A phenylalanine on a helix, next to a glycine-arginine-glutamate loop, marks this site on the molybdopterin synthase sulfur carrier subunit from the TACK group. The binder is a nanobody, with positions numbered sequentially and not by an antibody scheme. All structures and binding outcomes here are computed, not measured.

Target: MTKVKVLVFVSLRDKVGWSQKEVMVDGDKIRDLLKSIKSVDGRSLYEIVTENGKLRPNFLILLNGREISFLNGLNTKIKDGDTISIFPPAGGG

Starting nanobody: QVQLVESGGGLVQAGGSLRLSCAASGSIFSIYVNGWYRQAPGKQRELVAVITRGGRAFYADSVEGRSTISSDNAKNTVYLQLSSLKPEDTAVYYCNAHVEYLSPSGKKYTYWGQGTQVTVSS

Each step changes the best nanobody so far, called the reference.

Would F to W at position 58, with Y to R at 109, tighten or loosen the grip on the target?

Prediction: Loosen it greatly. In CDR2, F58 rests against the target's hydrophobic F9, V10 and F87, while Y109 in CDR3 only grazes target F70. The variant cannot be placed reliably. Tryptophan may be too bulky, but neither change is isolated.

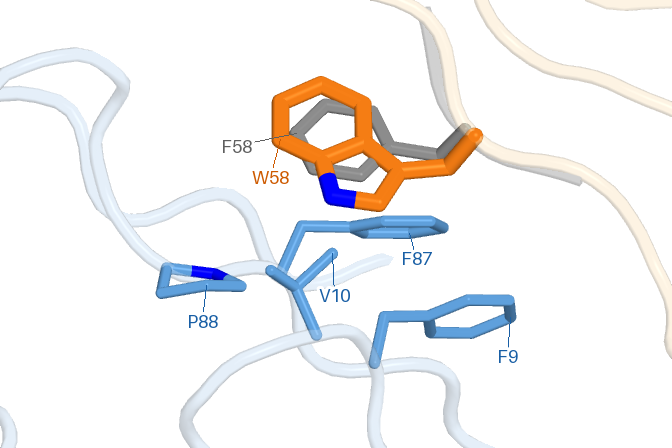
F to W at 58 near target F9, V10 and F87, with the old side chain gray, the new orange and the target blue. Dashes in these pictures mark polar contacts in a single prediction; the discussion ignores those that don't recur across predictions.

Which label fits V to Y at position 50, R to Y at 56 and K to S at 108: beneficial, detrimental or neutral?

Prediction: Highly detrimental. V50 and R56 in CDR2 meet target F87 and A90 respectively, and K108 in CDR3 meets target F70. No dependable binding arrangement emerges, perhaps because tyrosine overfills the valine's space.

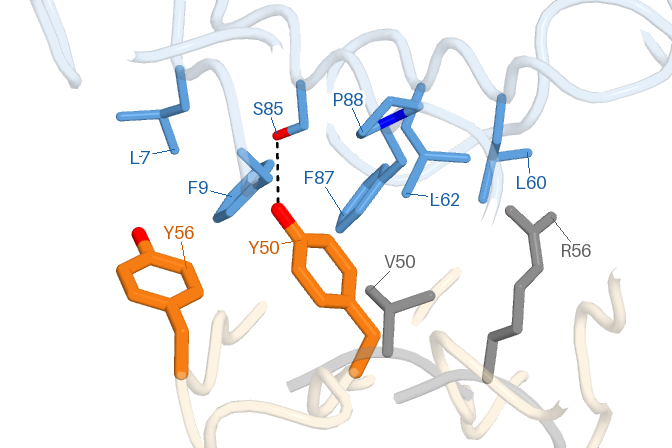
V to Y at 50 and R to Y at 56, near target F87 and P88.

What do Y to R at position 32, F to P at 58 and Y to H at 109 do to the strength of the complex?

Prediction: They weaken it. Position 32 in CDR1 gains a salt bridge to target E67 but leaves target F70, which H109 still just brushes. Proline at 58 loses target V10, a cost that may outweigh the bridge.

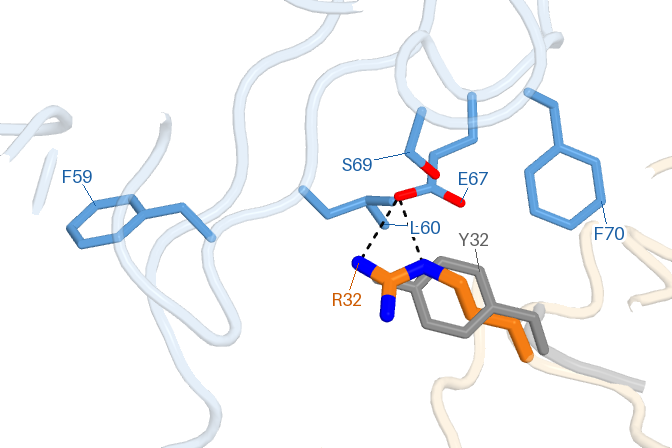
Y to R at 32, near target E67 and F70.

Does Y to L at position 109 damage the interface?

Prediction: No, it likely benefits binding, and this becomes the reference. Both side chains only skim target F70, so the contacts do not explain the gain.

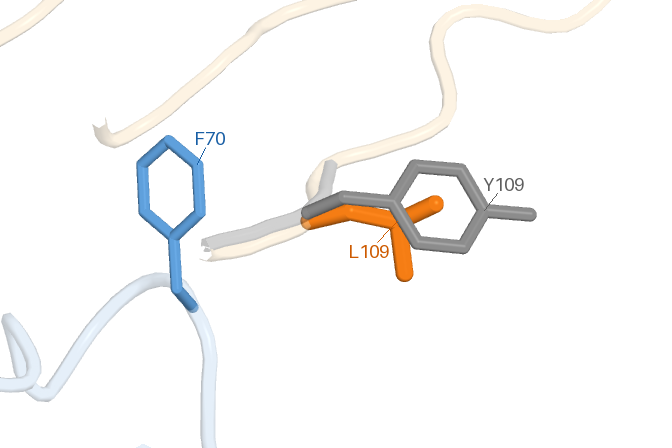
Y to L at 109, near target F70.

Do V to N at position 33, N to R at 96 and E to D at 100 make a stronger binder than the reference, or a weaker one?

Prediction: A much weaker one, with no trustworthy placement. N96 in CDR3 originally hydrogen-bonds to the backbone of target G65, where long, charged arginine may fit poorly. V33 and E100 have only faint contact with target L60 and F70 respectively.

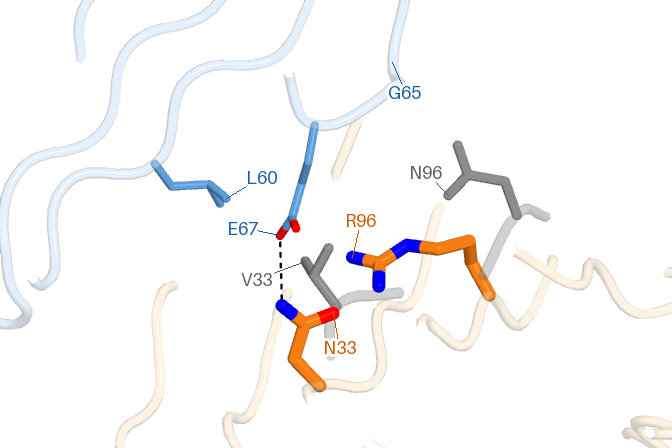
N to R at 96 and V to N at 33, near target L60, G65 and E67.

Would Y to V at position 32, with K to Y at 108, tighten or loosen the grip?

Prediction: Loosen it sharply. Y32 lies against target L60, E67 and F70, and the nanobody's K108 shares that phenylalanine. Altering two of its neighbors may spoil the fit, though the new contacts are uncertain.

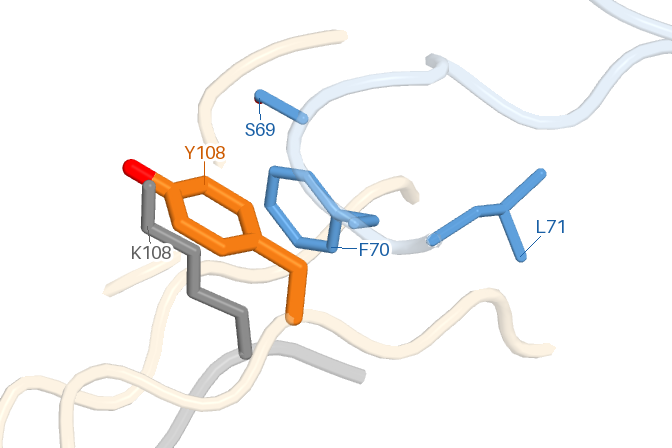
K to Y at 108, overlaid on the earlier pose near target S69, F70 and L71.

Is V to T at position 50, with F to V at 58, beneficial, detrimental or neutral?

Prediction: Strongly detrimental. Both original residues touch target F87, and the variant finds no reliable position. Adding a hydroxyl and removing a ring plausibly leaves this hydrophobic surface poorly matched.

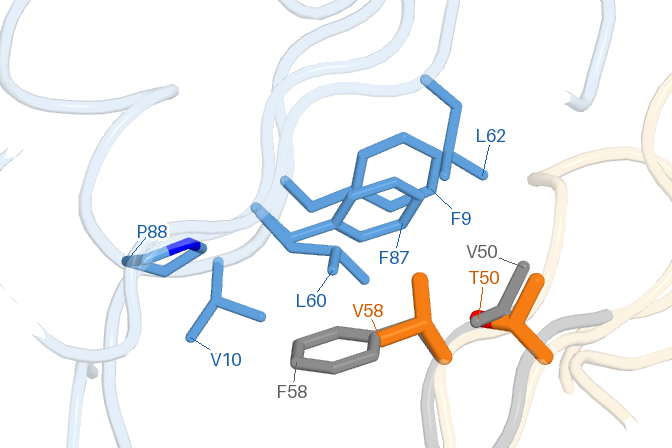
F to V at 58 and V to T at 50, overlaid on the earlier pose near target F9, V10 and F87.

What do G to Y at position 54, R to D at 56 and H to N at 98 do to the complex's strength?

Prediction: They strengthen it, and all three enter the reference. In CDR3, the compact amide of N98 keeps histidine's hydrogen bonds to the backbone of target G65 and E67. D56 stays against target A90 but loses target P89 and a hydrogen bond to the backbone of target P88. Position 54 makes no lasting contact either way.

Elsewhere, the nanobody's Y59 backbone bonds to target R13 and its T110 meets target R66, while its Y32 and W112 release target L60 and G65 respectively. No single change can take the credit.

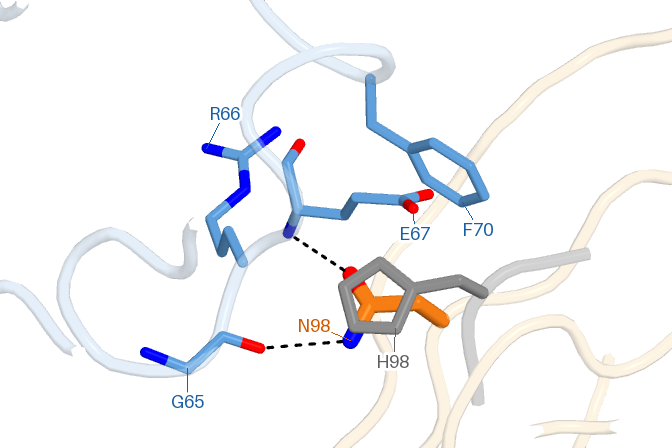
H to N at 98, near target G65, R66, E67 and F70.

Does F to L at position 58, with Y to D at 59, damage the interface?

Prediction: Yes, binding likely suffers badly. L58 no longer reaches target F9. Target R13 loses both its hydrogen bond to the backbone at 59 and its salt bridge with the nanobody's E64, so hydrophobic and polar contacts go together.

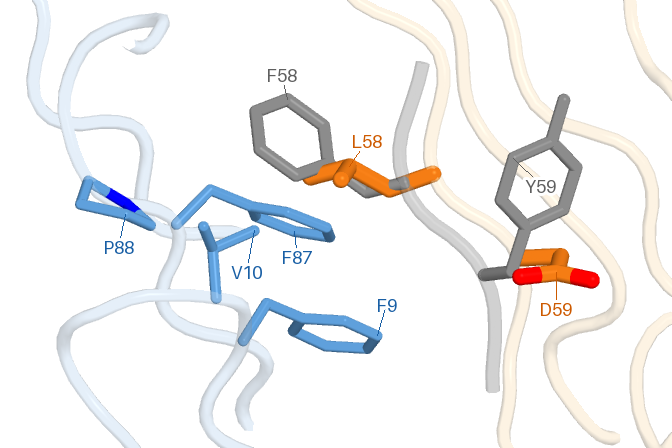
F to L at 58 and Y to D at 59, near target F9, V10 and F87.

Does V to L at position 33, with L to Y at 109, give a stronger or weaker binder?

Prediction: A weaker one. In CDR1, leucine at 33 turns a marginal contact with target L62 into a firm one, and position 109 still grazes target F70. Undoing the earlier gain at 109 could account for the decline.

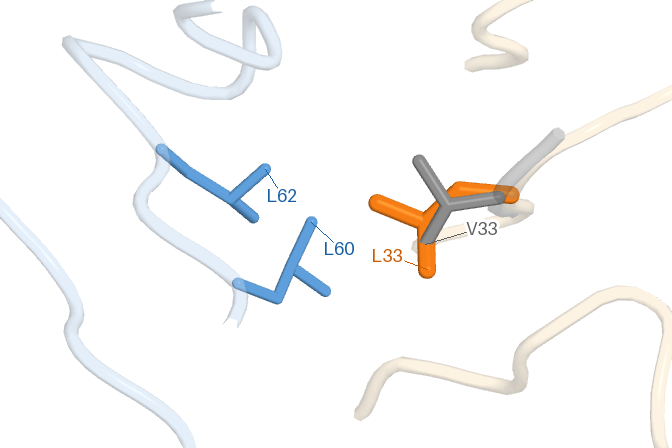
V to L at 33, near target L60 and L62.

Would Y to F at position 59 tighten or loosen the grip?

Prediction: Neither, likely, so the reference keeps tyrosine. This CDR2 residue bonds to target R13 through its backbone, and that bond survives removal of the hydroxyl.

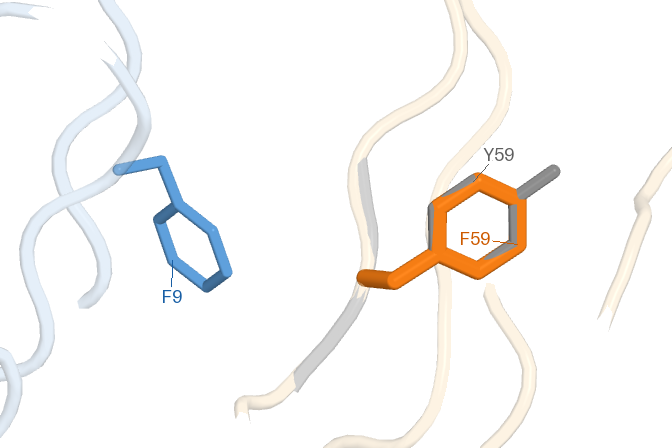
Y to F at 59, near target F9.

Is Y to R at position 32, with Y to G at 54, beneficial, detrimental or neutral?

Prediction: Beneficial, and both changes are kept. R32 forms a salt bridge with target E67, this time while retaining target F70. Position 54 still has no steady partner, so the charge pairing is the likelier cause, though it is not isolated.

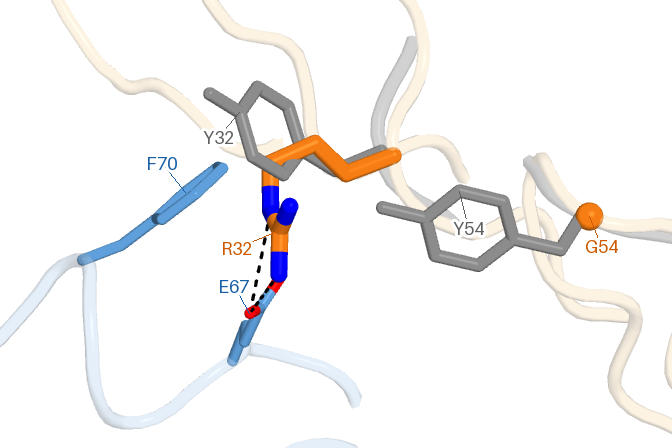
Y to R at 32 and Y to G at 54, with target E67 and F70.

What does K to P at position 107 do to the complex's strength?

Prediction: Nothing notable, and the reference stands. Neither side chain at this CDR3 position consistently reaches the target. The nanobody's E100 gains contact with target F70 without evident benefit.

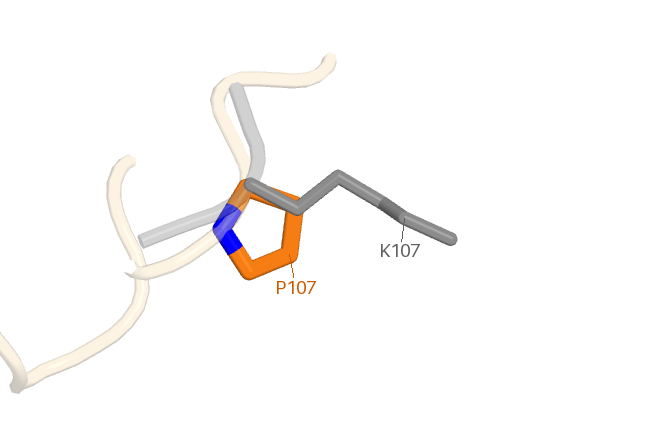
K to P at 107, with no target residue near enough to draw.

Does R to G at position 32, with N to R at 96, damage the interface?

Prediction: Yes, binding likely suffers severely. Glycine gives up the bridge to target E67 and contact with target F70. R96 moves its hydrogen bond from the target's G65 backbone to that of N64 and brings positive charge near target R66, probably causing repulsion. The nanobody's Y37 also loses target G65, and new contacts from its V33 to target L62 and E67 do not compensate.

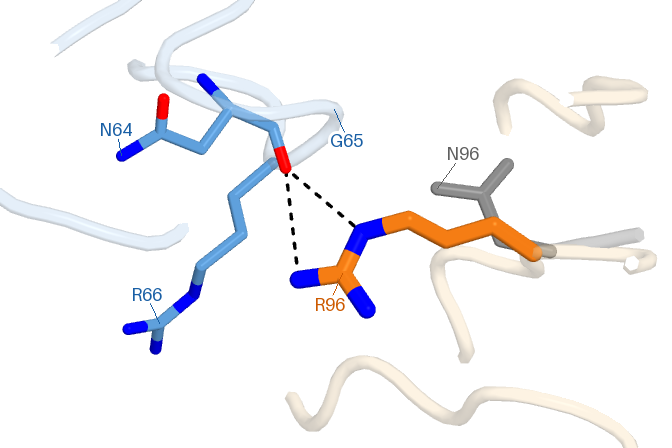
N to R at 96, near target N64, G65 and R66.

Do Y to K at position 59, N to Q at 98 and T to K at 110 give a stronger or weaker binder?

Prediction: A far weaker one, whose placement is unresolved. In the reference, Y59 bonds to target R13, N98 bonds to the target loop's backbone, and T110 touches target R66. The lysines may repel those arginines, and glutamine may be too long for the same bonds.

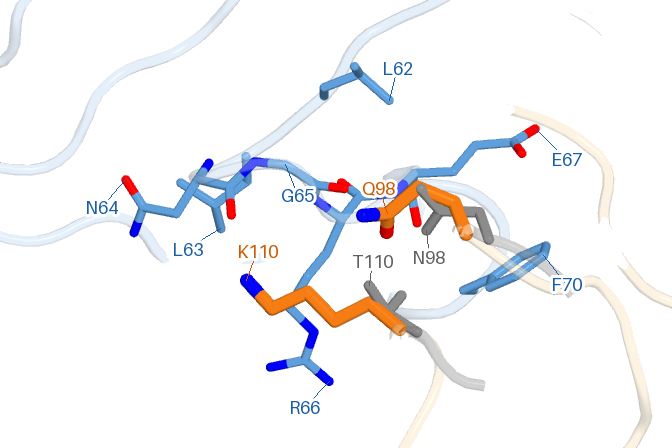
N to Q at 98 and T to K at 110, overlaid on the earlier pose near target G65, R66 and E67.

Would T to F at position 52 tighten or loosen the grip?

Prediction: Loosen it. T52 in CDR2 hardly reaches target L60, whereas phenylalanine presses against target L60 and F87. The added contacts do not explain the loss, though crowding is possible.

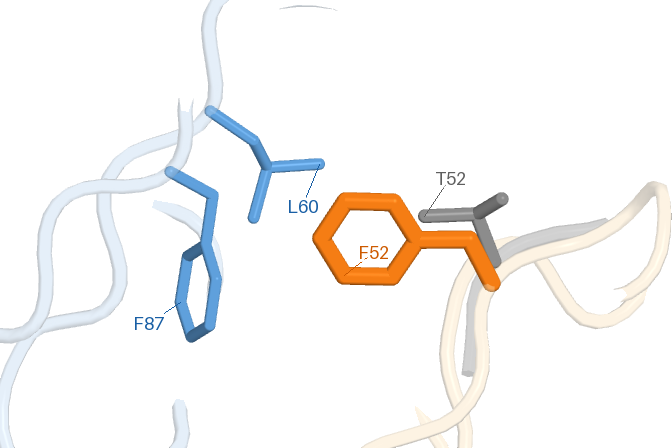
T to F at 52, near target L60 and F87.

The best design comes from the twelfth step and is predicted to bind far better than the start. It carries Y to R at position 32, R to D at 56, H to N at 98 and Y to L at 109.

Final nanobody: QVQLVESGGGLVQAGGSLRLSCAASGSIFSIRVNGWYRQAPGKQRELVAVITRGGDAFYADSVEGRSTISSDNAKNTVYLQLSSLKPEDTAVYYCNANVEYLSPSGKKLTYWGQGTQVTVSS

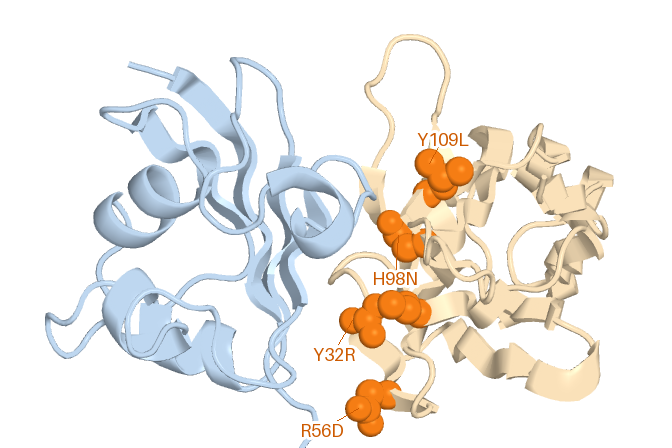
The final complex, with the target pale blue, the nanobody pale orange and side chains that differ from the start as orange spheres.

The predictions favor phenylalanine at 58 and valine at 50 over the target's hydrophobic F9, V10 and F87. Along the target's G65 to E67 loop, they favor asparagines at 96 and 98 for backbone hydrogen bonds, threonine at 110, and arginine at 32 to pair with the glutamate and flank target F70 alongside the nanobody's K108. Target R13 is held by the acidic framework residues D61 and E64 and the backbone at 59, where tyrosine or phenylalanine serves. Leucine at 109 is the only improvement shown in isolation.

The predictions disfavor phenylalanine at 52 and, on evidence from combined changes, replacing F58 or V50, shrinking position 32, or placing positive charge at 59, 96 or 110 beside the target's arginines.